Substitutions in a minibinder against a DUF559 domain-containing protein

The target is a DUF559 domain-containing protein from Bacteroidota, represented by this sequence: MKKDSLKRDMFYGASMGTIRTASILRKNATLAENILWKKLRDRKLFKVKFRRQHPVGLFIVDFYCHEIKLVIEIDGGIHNSKESKEYDSARQHFIESLGLTVIRFSNHEVIFEMSSVLCSIHHYISK

The starting design is a 74-residue minibinder: NPELERLLQARATLKEQMGIILRFIRELENSPDAKSPKTLRRIKAYQRFYKAESKQYRFVLQDIKEARARIAAQ

In silico complex, binder last:
Amino acid sequence: MKKDSLKRDMFYGASMGTIRTASILRKNATLAENILWKKLRDRKLFKVKFRRQHPVGLFIVDFYCHEIKLVIEIDGGIHNSKESKEYDSARQHFIESLGLTVIRFSNHEVIFEMSSVLCSIHHYISK
Amino acid sequence: NPELERLLQARATLKEQMGIILRFIRELENSPDAKSPKTLRRIKAYQRFYKAESKQYRFVLQDIKEARARIAAQ
């Protein structure tokens, strides 16, 4: 019915600009993002709905499940500056303050250790 | 009106989030290590978040004003 208004309840105040940026990012997914998305889409995994490149306030997260308030991030690389590390830590802390759980996997884990990744995700779904 | 209701929800959510960010900044500024380089970098990150949220908050206020004007013109 009113899909746009229902979806905006789960965007945590995201701007229209952020929502448009998320749509663009969905078209440019990395290999690891595509591989994990194929496992999560269409309620294939554990009968819950995941969304990719989902707006959460001022941020866009890699995967989001509203039913269990779970954010999944694929850590695409090492950003070694102290400012970058503190920014990422502050970002995760803020997302968690919204009542969301954040779990993170490396590109290597997603590409080469998918069974372990899915087991970890299942753990959070079954809590 | 679904558009106005969505905007009012967004306004409330942004106001709550801005308050949370200010609390995080205040806690760091009052901590024993408030002047350490690590803490200053964390405060700077939250200040950037606050600036972005307050900008979005002002846009939502304008959108509410415009939505109410459209409803009144009907």

The site combines a helical stretch of the target, from K82 to L98, with the strand residue F59 and the loop residues Y12, S15 and L58. On the binder's first helix, T13 and Q17 meet target Y12, while Q17, I21 and F24 gather around target F94. On its second helix, K38, R41 and R42 surround target E86, A45 and R48 lie against target Y87, and F49 reaches target L58, F59, Y87, A90 and R91.

All structures and effects on binding described here are computed, and none has been tested by experiment. Each variant makes one substitution in the binder and is compared with the best design so far, from which it is built.

1. A45N, in the second helix, is predicted to weaken binding greatly. The alanine methyl group rests against target Y87, whereas the asparagine variant cannot be placed on the target with confidence. A larger, polar amide may be hard to accommodate where the two helices approach closely. Alanine stays.

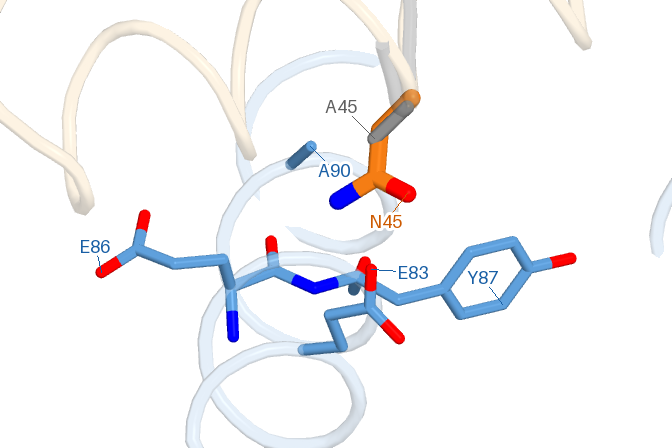
A45N is overlaid on the earlier pose, with the old side chain in gray, the new one in orange, and target E83, E86, Y87 and A90 in blue. These views use one predicted model apiece and draw its polar contacts as dashes; a bond that most other predictions lack is treated as absent in the text.

2. I21M, in the first helix, is computed to be highly unfavorable. Isoleucine contacts target F94, and with methionine no reliable complex emerges. Both side chains are hydrophobic, so the compact, branched shape of isoleucine may be what matters. It is retained.

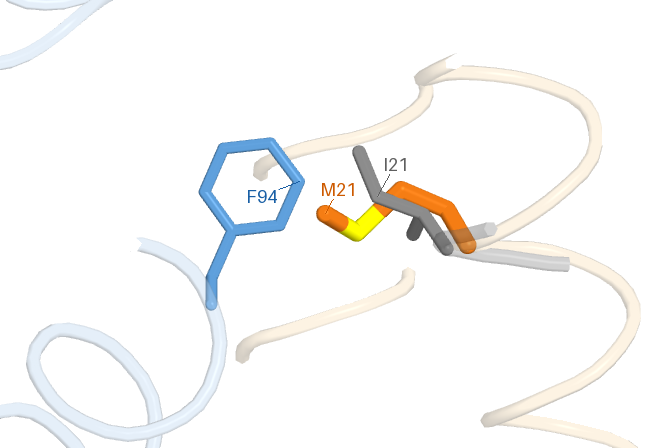
I21M is superimposed on the earlier pose beside target F94.

3. Q17S, in the first helix, is predicted to be neutral. Glutamine forms a hydrogen bond to the backbone of target Y12 and lies against target F94 and L98, while serine keeps only the F94 contact. Target F94 also gains a contact with binder F49 and loses one with binder F24. The hydrogen bond appears dispensable, but serine offers no advantage and is not carried forward.

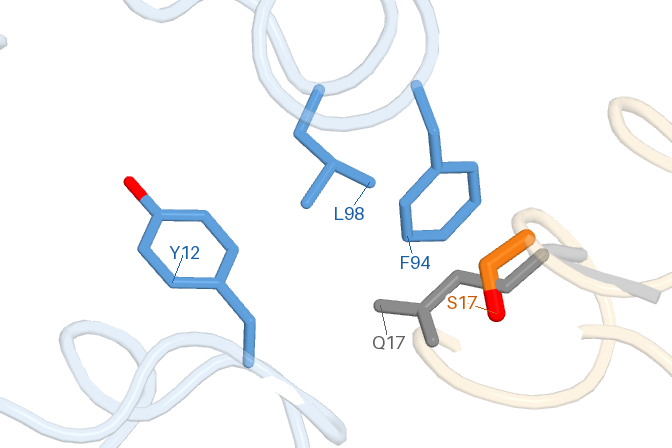
Q17S is shown with target Y12, F94 and L98.

4. I20M, in the first helix, is predicted to be strongly deleterious. Isoleucine only grazes target S97, yet the methionine variant has no dependable binding geometry. So light a contact does not explain the result. Isoleucine is kept.

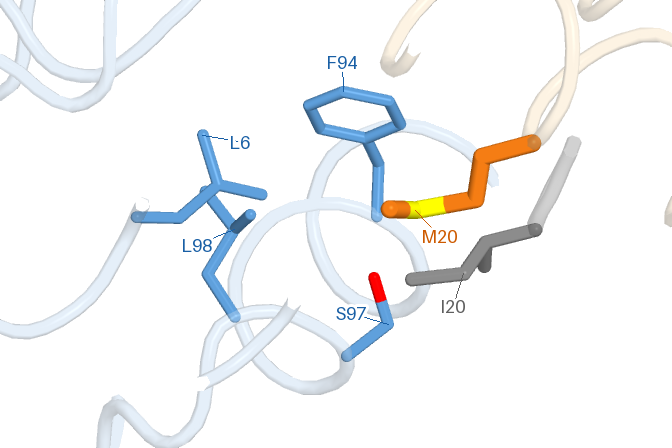
I20M is shown near target L6, F94, S97 and L98.

5. A45F is computed to be very unfavorable. Where alanine fits against target Y87, the aromatic replacement leaves the binder's placement uncertain. Since a polar and a nonpolar replacement both fare badly, limited space is the likeliest common cause, and alanine remains.

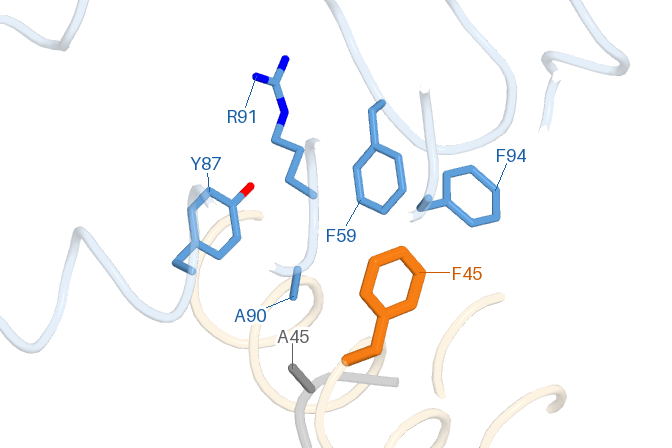
A45F is drawn among target F59, Y87, A90, R91 and F94.

6. F24Q, in the first helix, is predicted to weaken binding sharply. The phenyl ring spans target H93, F94 and S97, and the glutamine variant yields no trustworthy complex. A flexible amide is probably a poor substitute for a flat, nonpolar surface against these target rings. The variant is set aside.

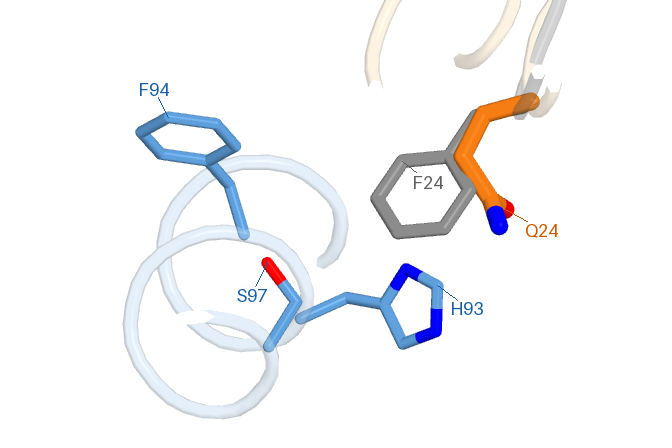
F24Q is overlaid on the earlier pose with target H93, F94 and S97.

7. R6H, near the start of the first helix, is predicted to be beneficial. Arginine has no persistent target contact, and histidine only brushes target D4. Elsewhere, binder A52 comes to rest against target L58. These small changes give no clear account of the gain. R6H is carried forward in the best design so far.

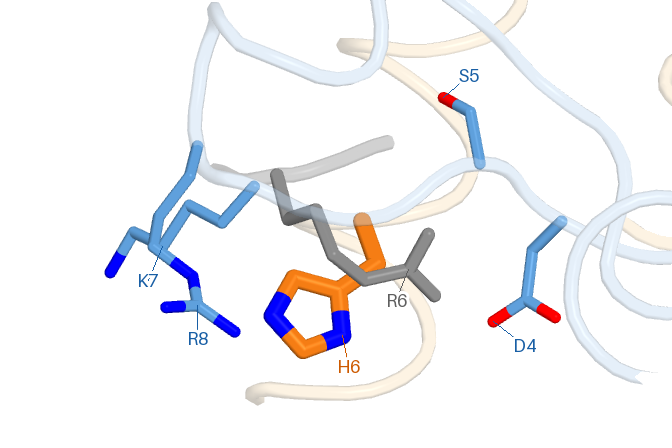
R6H is shown with target D4, S5, K7 and R8.

8. R41Q, in the second helix, is computed to be unfavorable. Arginine extends along target K82, E83 and E86, whereas glutamine reaches only E86. The neighboring binder R42 also loses its hydrogen bond and packing with target S89. A long, positive side chain seems to suit the two glutamates despite the like charge of target K82 nearby, and arginine stays.

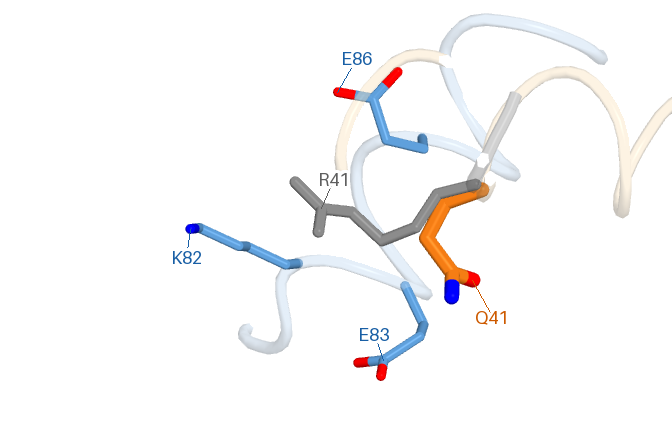
R41Q is drawn beside target K82, E83 and E86.

9. F24T is predicted to weaken binding. Threonine gives up the ring's packing against target H93, F94 and S97, keeping just a glancing contact with H93. Binder Y46 and F49 both gain contacts with target F94, which may partly compensate for the lost surface. Phenylalanine is retained.

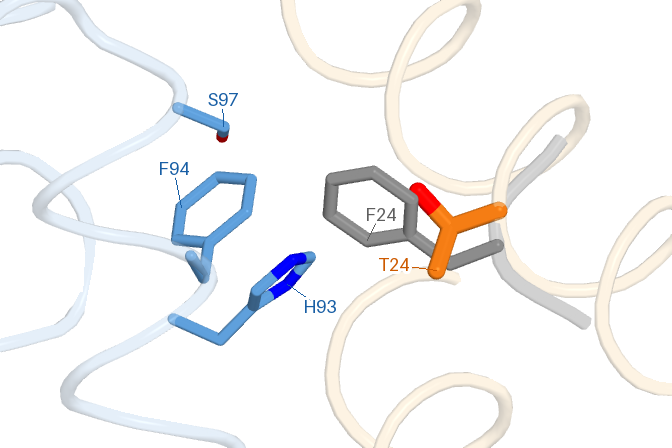
F24T is shown facing target H93, F94 and S97.

10. R41Y is predicted to be severely deleterious. Arginine's contacts with target K82, E83 and E86 give way to a complex too uncertain to interpret. Like glutamine, tyrosine removes the positive charge, and its rigid ring may also be less able to follow this polar surface. The substitution is not kept.

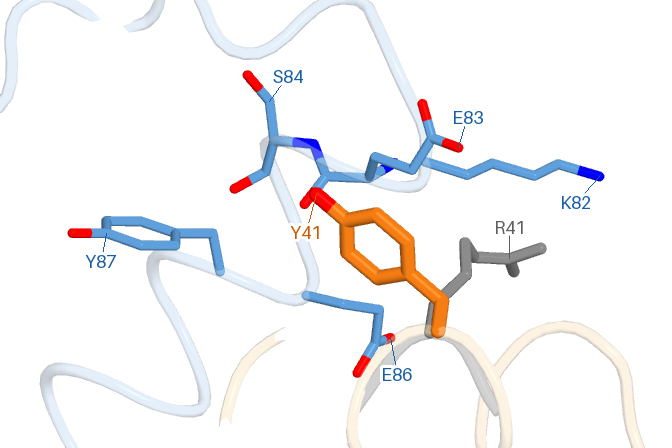
R41Y is superimposed on the earlier pose near target K82, E83, S84, E86 and Y87.

11. Q17H is predicted to strengthen binding. In the best design so far, glutamine bonds to the backbone of target Y12 and contacts target F94. Histidine loses that hydrogen bond but packs against target Y12, F94 and L98 together. Taken with the neutral serine result, this suggests that a ring fitting among these side chains is worth more than the bond. Q17H is carried forward with R6H.

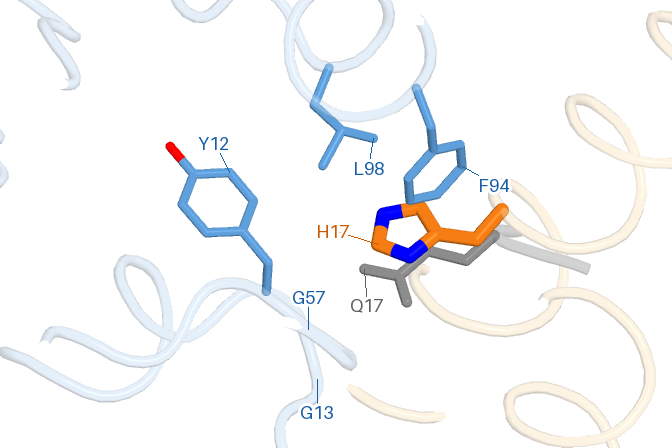
Q17H is drawn among target Y12, G13, G57, F94 and L98.

12. Q9R, in the first helix, is computed to leave binding essentially unchanged. Glutamine makes marginal contact with target D9, and arginine forms a salt bridge to it. At the edge of an interface, the attraction of an ion pair can be offset by the cost of shedding water and ordering a flexible side chain, as may happen here. Glutamine stays.

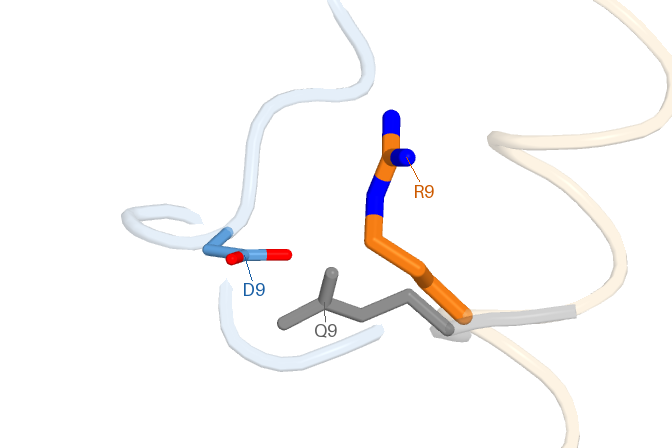
Q9R is shown next to target D9.

13. F49Q, in the second helix, is predicted to be strongly deleterious. Phenylalanine sits among target F59, Y87, A90 and R91, and with glutamine the binder finds no well-defined position. These target side chains, including the hydrocarbon portion of R91, offer a largely nonpolar setting that probably cannot satisfy an amide. Phenylalanine is kept.

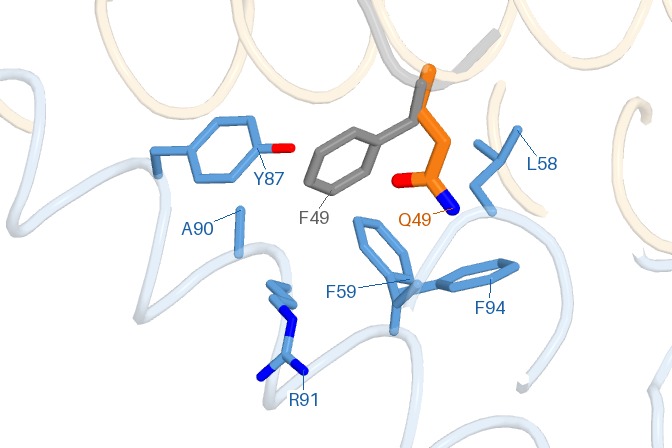
F49Q is overlaid on the earlier pose with target L58, F59, Y87, A90, R91 and F94.

14. F49Y is computed to be highly unfavorable. Tyrosine preserves the ring that contacts target F59, Y87, A90 and R91, yet no reliable complex results. The added hydroxyl may lack either room or a hydrogen-bonding partner, so an aromatic ring alone appears insufficient. The variant is discarded.

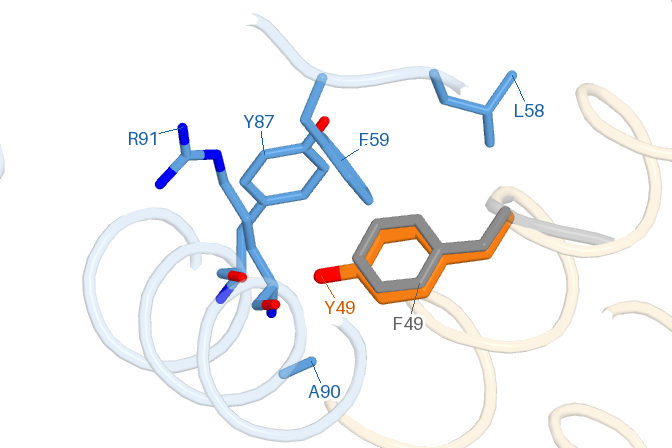
F49Y is placed on the earlier pose among target L58, F59, Y87, A90 and R91.

15. F49T is predicted to weaken binding greatly. The variant's placement is too doubtful for new contacts to be assigned. Short, branched and partly polar, threonine probably cannot span the space from target F59 to Y87, A90 and R91 as the phenyl ring does. Phenylalanine remains.

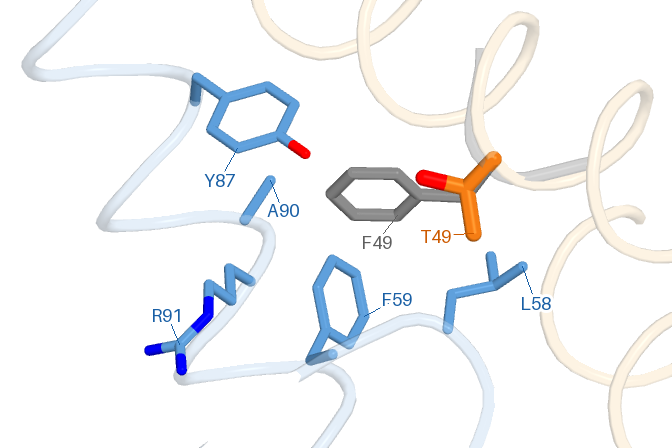
F49T is superimposed on the earlier pose beside target L58, F59, Y87, A90, R91 and F94.

16. F24Y is computed to be very unfavorable. Tyrosine still lies against target H93 and S97 but loses phenylalanine's contact with target F94. Accommodating the hydroxyl may shift the ring, although the contacts do not explain why this costs more than threonine, which loses more packing. The substitution is not retained.

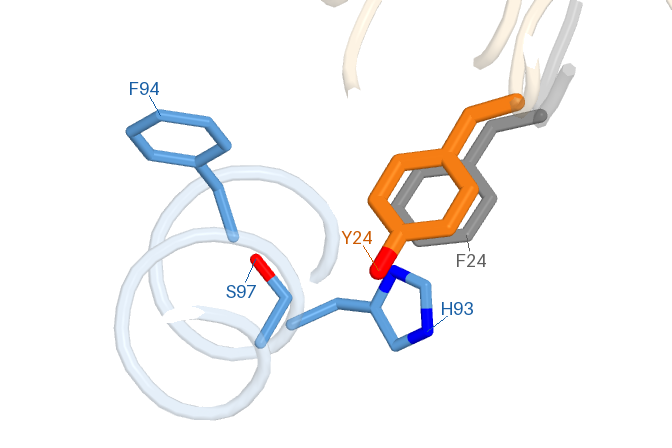
F24Y is drawn with target H93, F94 and S97.

17. F49W is predicted to be severely deleterious. Phenylalanine's fit among target F59, Y87, A90 and R91 is replaced by an uncertain arrangement, perhaps because the indole is too large. Together with the glutamine, tyrosine and threonine variants, this points to a pocket selective for both shape and nonpolar character. Phenylalanine stays.

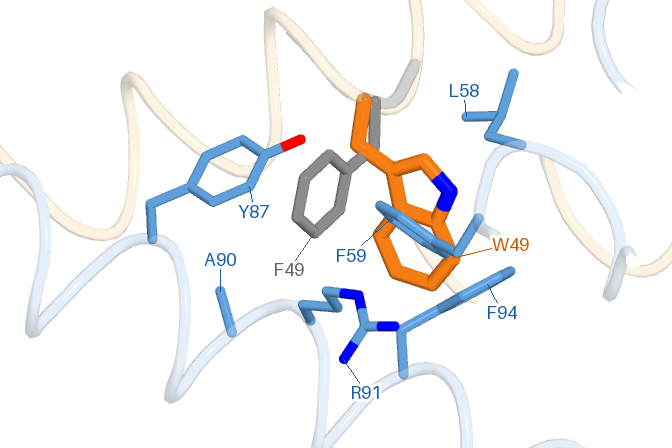
F49W is overlaid on the earlier pose near target L58, F59, Y87, A90, R91 and F94.

18. E53Y, in the second helix, is predicted to strengthen binding. Glutamate contacts only target L58. Tyrosine keeps that contact, forms a hydrogen bond to the L58 backbone and reaches target F94. Its ring plausibly suits these hydrophobic neighbors better than a carboxylate, while its hydroxyl has a partner. Farther away, binder T13 meets target G13, binder K38 exchanges packing for a salt bridge with target E86, and binder R42 gains packing against that glutamate. E53Y joins R6H and Q17H.

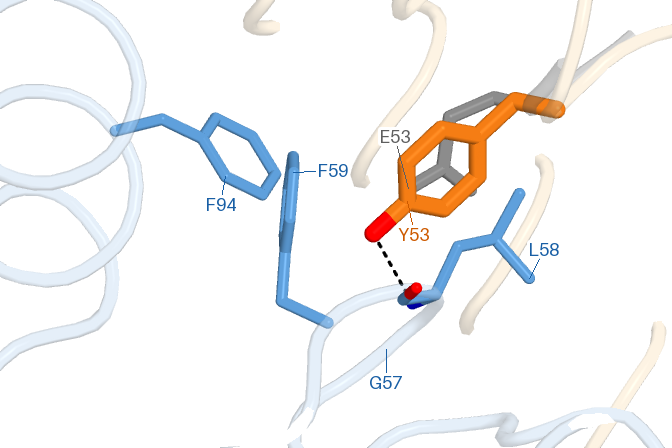
E53Y is shown with target G57, L58, F59 and F94.

19. Y46R, in the second helix, is computed to be strongly unfavorable. Tyrosine covers target A90, whereas the arginine variant has no convincing bound arrangement. A broad ring probably complements this small, nonpolar patch better than a flexible, charged side chain. Tyrosine is kept.

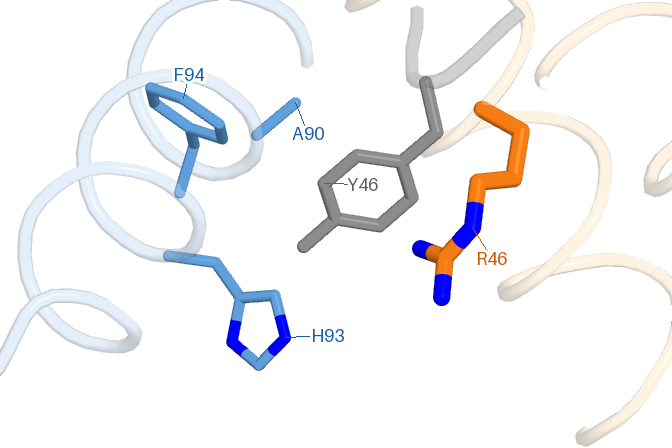
Y46R is drawn beside target A90, H93 and F94.

The best design overall carries R6H, Q17H and E53Y. It is predicted to bind much more favorably than the starting design, and its interface is modeled with confidence.

Its sequence is: NPELEHLLQARATLKEHMGIILRFIRELENSPDAKSPKTLRRIKAYQRFYKAYSKQYRFVLQDIKEARARIAAQ

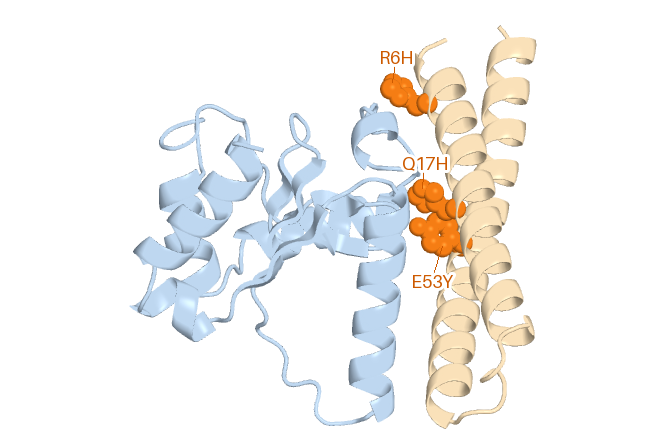
The final complex is shown with the target in pale blue, the binder in pale orange, and the side chains introduced by R6H, Q17H and E53Y as orange spheres.

Against this target, the predictions favor a closely fitted hydrophobic center. Binder position 49 calls for phenylalanine among target F59, Y87, A90 and R91, and position 24 for phenylalanine across target H93, F94 and S97. Around them, the preferred binder residues are a small alanine at 45 against target Y87, tyrosine at 46 over target A90, and isoleucines at 20 and 21 beside target F94. Histidine at 17 and tyrosine at 53 extend this packing from target F94 to the loop residues Y12 and L58, respectively.

At the polar end of the site, the predictions favor arginine at binder position 41 near target E83 and E86. Binder K38 and R42 form salt bridges to target E86, although neither is varied here. Histidine is preferred to arginine at binder position 6 for no evident structural reason, while a new salt bridge from position 9 brings no predicted gain. The changes to avoid are added bulk at 45, methionine at 20 or 21, neutral replacements at 41, arginine at 46, and departures from phenylalanine at 24 or 49, where even one added hydroxyl is predicted to weaken binding greatly.